# Shaping a nanobody against 3-isopropylmalate dehydratase

The site on bacterial 3-isopropylmalate dehydratase poses a mixed chemical problem: its helices present hydrophobic side chains among charged and polar ones. A binder has to cover the nonpolar surface without burying charges that have no partner. All structures and binding effects described here are computed, and none has been measured.

Target sequence: MKRLFKGKAWKFGDCLDSGNINGVMAGVDPEFHKKVQPGDIIVAGINFGMGSSSENAPRSLKDAGIAAVIAESISNIYLRTLINLGLPAIECSGISQVVEEGDELEVNLESGEVRNLSNGAARRFAPFSDGTIAILDKGGLIPFLRETLARDEV

Starting nanobody (VHH): QVQLQESGGGLVQAGDSLRLSCAASGRTGGINLMGWFRQAPGKEREFVAASALADAVADSVKGRFTISRNNAKNTVYLQMNSLKPEDTAVYYCVALEIYRDPETGELRVYSYWGQGTQVTVSS

Numbering is sequential along each chain and follows no antibody scheme. Edits are always in the binder. Each trial is built on and compared with the reference, the best design so far.

## Trial 1: L96P, G105V, L107G, S111T

With these four CDR3 edits, predicted affinity decreases. Leu107 lies against target Asp130, Ile133 and Ala134, whereas glycine has no side chain to cover them. Pro96 keeps target Phe144 but trades Leu149 for Leu145, and Val105 makes no lasting contact. Thr111 gains a hydrogen bond to target Thr148, but the pose shifts, and the lost packing may outweigh that gain.

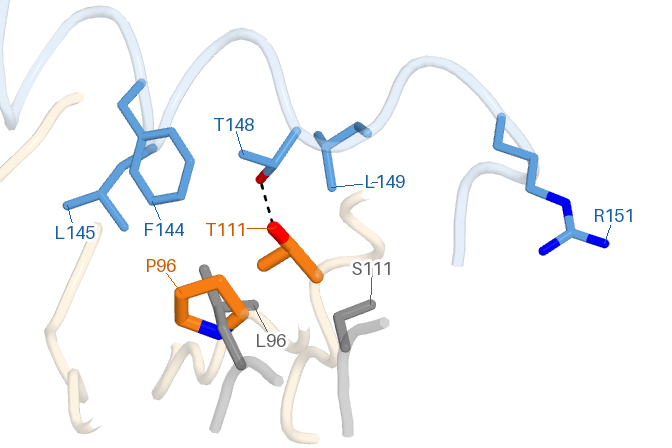
S111T and L96P near target Phe144, Leu145, Thr148 and Leu149, with old side chains gray, new ones orange and target residues blue. The close-ups each come from a single predicted structure, whose polar contacts are dashed; the text counts only contacts that most of the models share.

## Trial 2: S111A

S111A leaves computed binding essentially unchanged, and the reference stays. Serine and alanine at this CDR3 position both just graze target Leu149, so the hydroxyl appears to contribute little here.

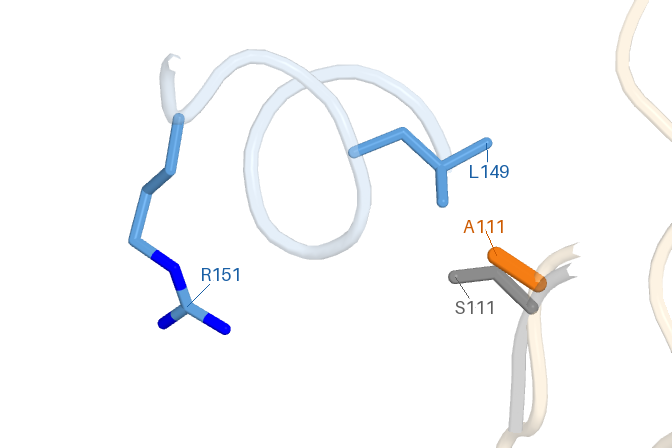
S111A beside target Leu149 and Arg151.

## Trial 3: L33Y, A50V, R100Y, L107G

This variant is predicted to bind far worse. It yields no reliable pose, so only the old contacts can be read. It removes the salt bridges from Arg100 to target Glu110 and Asp130, strips the Leu107 side chain, and enlarges residues 33 and 50 beside target Leu145. Any of these could contribute.

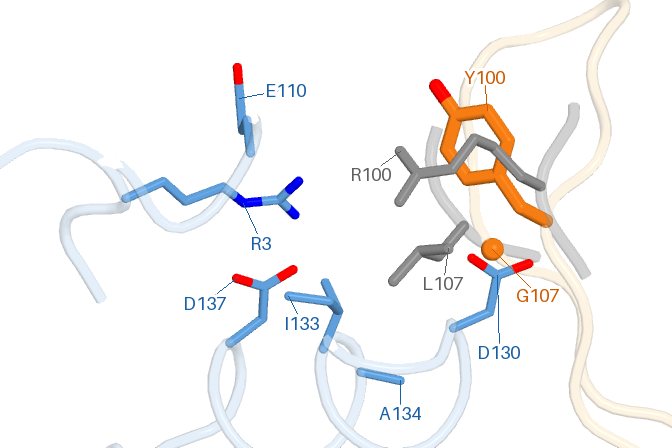
R100Y and L107G with target Glu110, Asp130, Ile133 and Ala134.

## Trial 4: N32D, A52F, A54L, L107I

Computed binding goes up, and all four edits enter the reference. In CDR2, Ala52 rests on target Leu141, while the larger Phe52 reaches Gly131 and Ile135. Leu54 packs against target Arg80 and Thr81, though the backbone hydrogen bond from Ala54 to Asn84 is gone. Ile107 keeps target Ile133 and Ala134, and residue 32 stays clear of the interface.

Elsewhere, framework Arg45 gains a salt bridge to target Asp152. Fuller nonpolar coverage by CDR2 is a plausible explanation, but the edits are not separated.

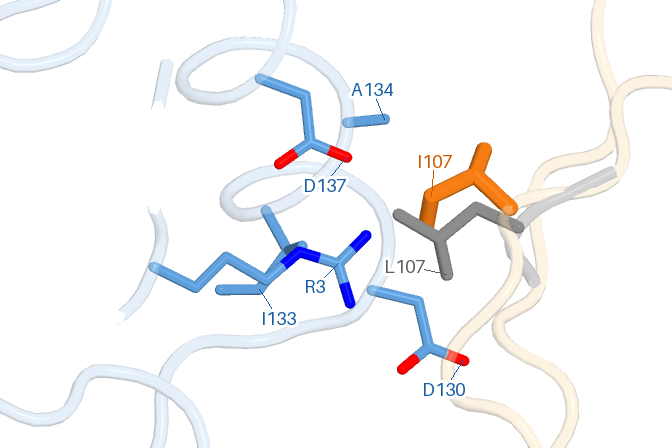
L107I beside target Asp130, Ile133 and Ala134.

## Trial 5: A56V, V57P, E97K, E103V

Predicted affinity increases with this set, which is carried forward. In CDR2, Ala56 only brushes target Leu141, whereas valine's extra methyl groups pack against it. Pro57 gives up a faint contact with target Ile142. CDR3 positions 97 and 103 have no steady partner before or after, although their edits make the binder more positive. Val56 offers the clearest structural explanation, without being isolated.

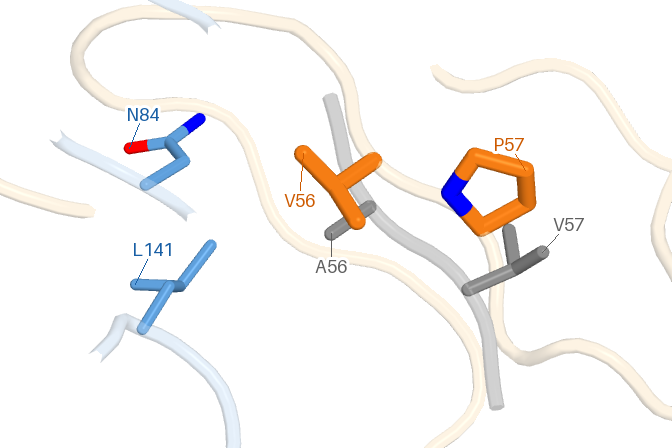
A56V and V57P near target Asn84 and Leu141.

## Trial 6: F52N

With F52N alone, computed binding goes down. Asparagine hydrogen-bonds to target Asn84 and touches Leu141, but abandons the ring's contacts with Gly131 and Ile135. Covering that nonpolar patch appears to be worth more than a new hydrogen bond, which must compete with water.

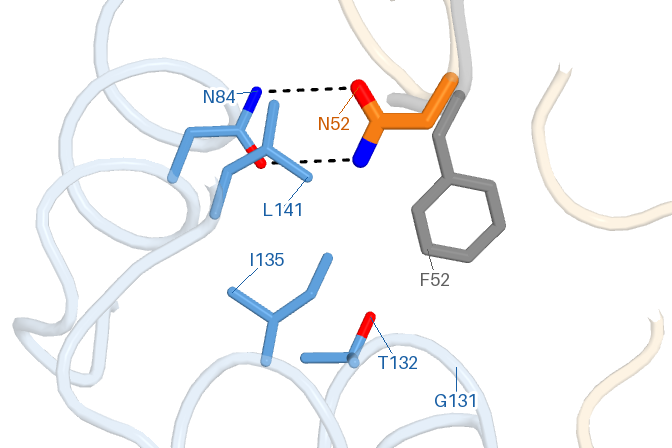
F52N among target Asn84, Gly131, Ile135 and Leu141.

## Trial 7: L33I, L53Y, V94D, R100D

These edits lower predicted affinity sharply, and no dependable complex emerges. The replaced Leu33 sits on target Leu145, and Leu53 on Arg80 and Ile83. Asp100 would bring a negative charge to target Glu110 and Asp130, while Asp94 would put one near hydrophobic Leu149. Both look unfavorable, though neither can be singled out.

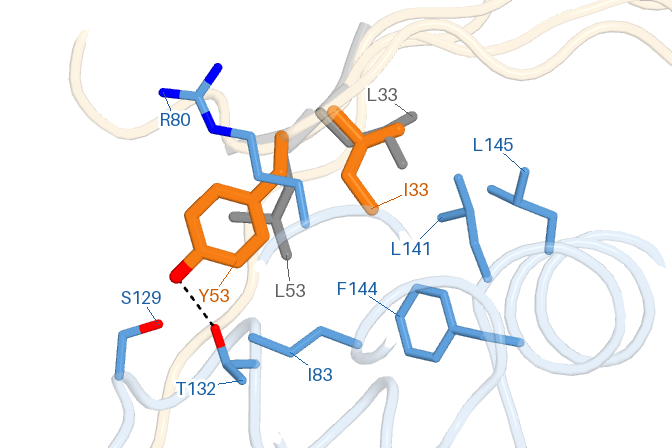
L53Y and L33I near target Arg80, Ile83 and Leu145.

## Trial 8: F52Y, Y99S, R100S, G105N

The resulting design is predicted to bind worse. Tyr52 preserves the ring contacts with target Gly131 and Ile135, and residue 99 remains marginal. Ser100 hydrogen-bonds to target Asp130 but cannot replace arginine's salt bridges, and Asn105 loses glycine's backbone hydrogen bond to target Arg3. These polar losses in CDR3 are the likeliest cause.

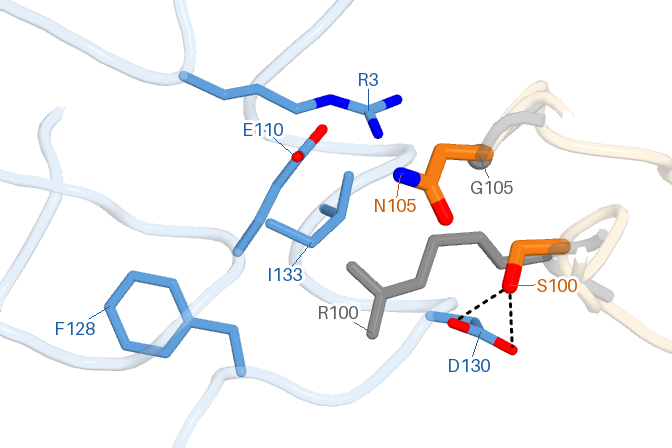
R100S and G105N with target Arg3, Glu110 and Asp130.

## Trial 9: L54P, Y99N, I107P, S111Y

Computed binding goes down steeply with this combination, whose pose is too uncertain to interpret. Prolines replace two packing residues, Leu54 on target Arg80 and Thr81 and Ile107 on Ile133 and Ala134, and may distort both loops. Ser111, which by now hydrogen-bonds to target Asp152, also gives way to a bulky ring.

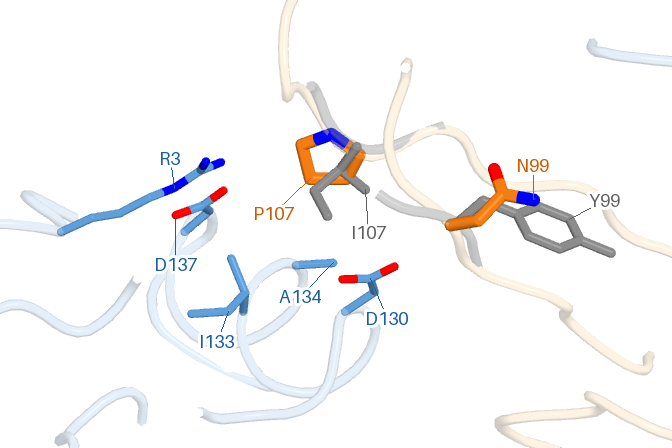
I107P and Y99N near target Asp130, Ile133 and Ala134.

## Trial 10: L54Y, Y99W, I107L, S111D

Here predicted affinity decreases greatly. Tyr54 and Leu107 keep their predecessors' contacts and add target Asn84 and Asp130 respectively, while Trp99 finds no stable partner. Asp111 touches target Leu149 and loses serine's hydrogen bond to Asp152. Framework Glu44 also comes close to that target aspartate, so repulsion may be part of the cost.

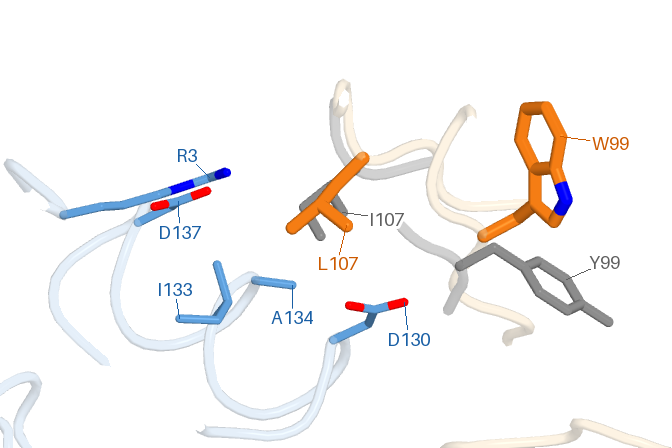
I107L and Y99W near target Asp130, Ile133 and Ala134.

## Trial 11: Y110D

The Y110D variant is predicted to bind better and becomes the reference. Neither side chain at this CDR3 position makes steady contact, so the effect seems indirect. Binder Arg45 gains a hydrogen bond to the backbone of target Asp152, Tyr92 meets target Val154, and Val94 settles onto target Leu149. Meanwhile, binder Arg100 and Gly105 each lose a backbone hydrogen bond. A slight reseating toward the target's C-terminal end could account for the gain.

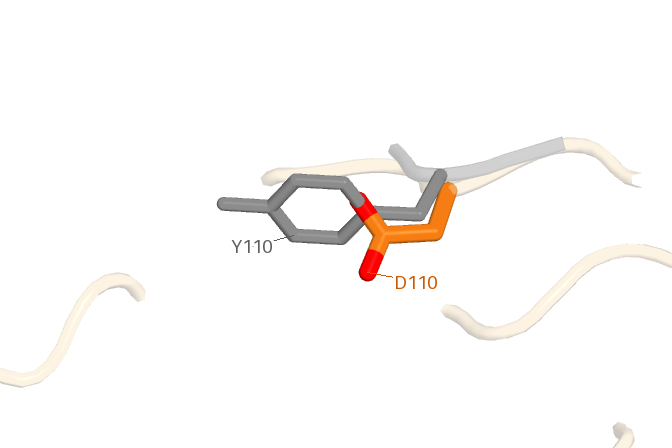
Y110D, with no target residue near enough to draw.

## Trial 12: L53F, L96Y, R100F, I107L

Together these edits bring a large decrease in predicted affinity. Phe53 adds contact with target Thr132, but Tyr96 leaves Phe144 for Thr148, and Leu107 retains only Ala134. Phe100 spreads over target Arg3, Asp130, Ile133 and Ala134 at the expense of the salt bridges. Binder Arg45 also loses its hydrogen bonds to the target backbone. The added aromatic surface apparently cannot repay these losses.

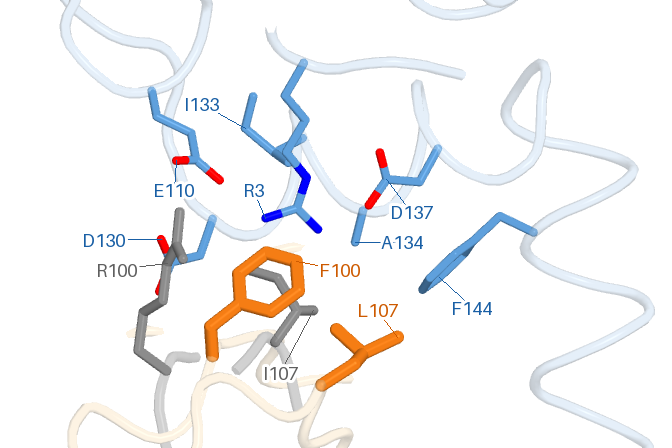
R100F and I107L with target Arg3, Glu110, Asp130, Ile133 and Ala134.

## Trial 13: L33Y, L53M, I107L, V109I

This design is predicted to bind much worse. Tyr33 still meets target Leu145, Leu107 and Ile109 keep their partners, and Met53 even adds a backbone hydrogen bond to target Arg80. The contacts do not explain the drop.

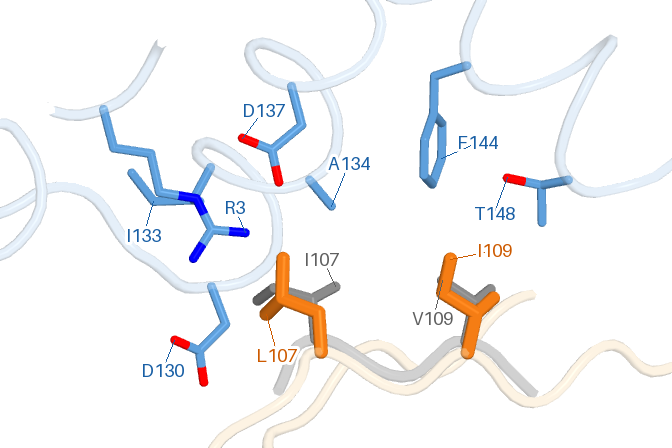
I107L and V109I beside target Ile133, Ala134, Phe144 and Thr148.

## Trial 14: D55N

Computed binding holds about level with D55N, which is not adopted. Neither residue at this CDR2 position engages the target, and its charge seems to matter little.

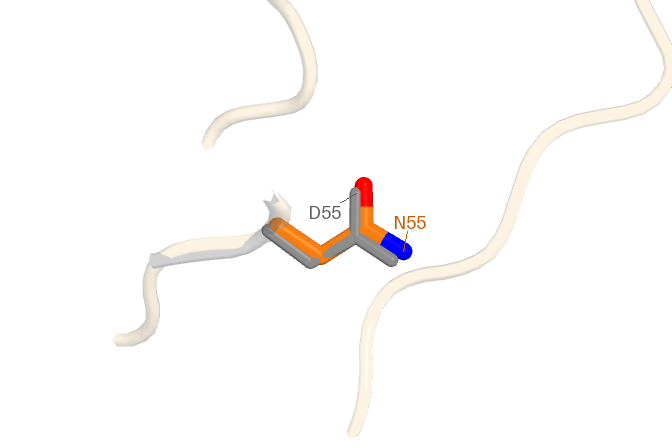
D55N, with no target residue within drawing range.

## Trial 15: L53I, L54I, V94Y, R100G

With these edits, computed binding goes far down. Both isoleucines keep target Arg80, but Ile53 loses Ile83 and Ile54 loses Thr81, perhaps because branching close to the backbone changes their reach. Tyr94 adds target Leu145 to its contact with Leu149. Gly100 makes a backbone hydrogen bond to target Asp130 but forfeits both salt bridges.

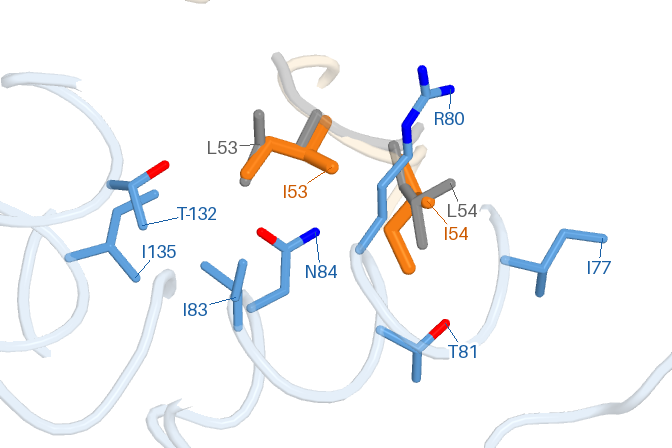
L53I and L54I against target Arg80, Thr81 and Ile83.

## The overall best design

The reference from trial 11 is the best design, with a confidently modelled interface and far higher predicted affinity than the start. It carries N32D, A52F, A54L, A56V, V57P, E97K, E103V, L107I and Y110D.

Final sequence: QVQLQESGGGLVQAGDSLRLSCAASGRTGGIDLMGWFRQAPGKEREFVAASFLLDVPADSVKGRFTISRNNAKNTVYLQMNSLKPEDTAVYYCVALKIYRDPVTGEIRVDSYWGQGTQVTVSS

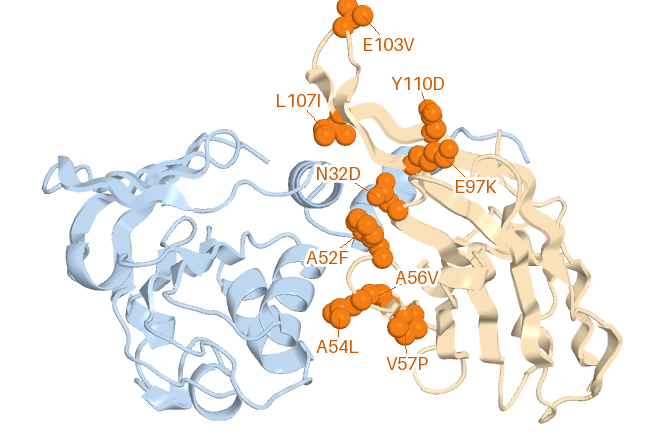
The final complex, with the target pale blue, the binder pale orange and side chains that differ from the start as orange spheres.

## What this target wants

The predictions favor broad hydrophobic coverage. In CDR2, that means a ring at 52 over target Gly131 and Ile135, leucines at 53 and 54 around target Arg80, and valine at 56 on target Leu141. Binder Leu33, Phe37, Phe47, Val94, Leu96, Ile98, Val109 and Trp113 cover the target helix bearing Phe144, Leu145 and Leu149, while Ile107 covers target Ile133 and Ala134.

At the polar margins, they favor Arg100 paired with target Glu110 and Asp130, and hydrogen bonds from Arg45, Ser111 and Trp113 to target Asp152. Aspartate is preferred over tyrosine at 110, despite making no steady contact.

The clearest thing to avoid is trading the ring at 52 for a small polar side chain. Every variant that replaces Leu33, Leu53 or Arg100, or puts glycine or proline at 107, is also predicted to bind worse. Those edits always come with others, so their individual costs remain uncertain.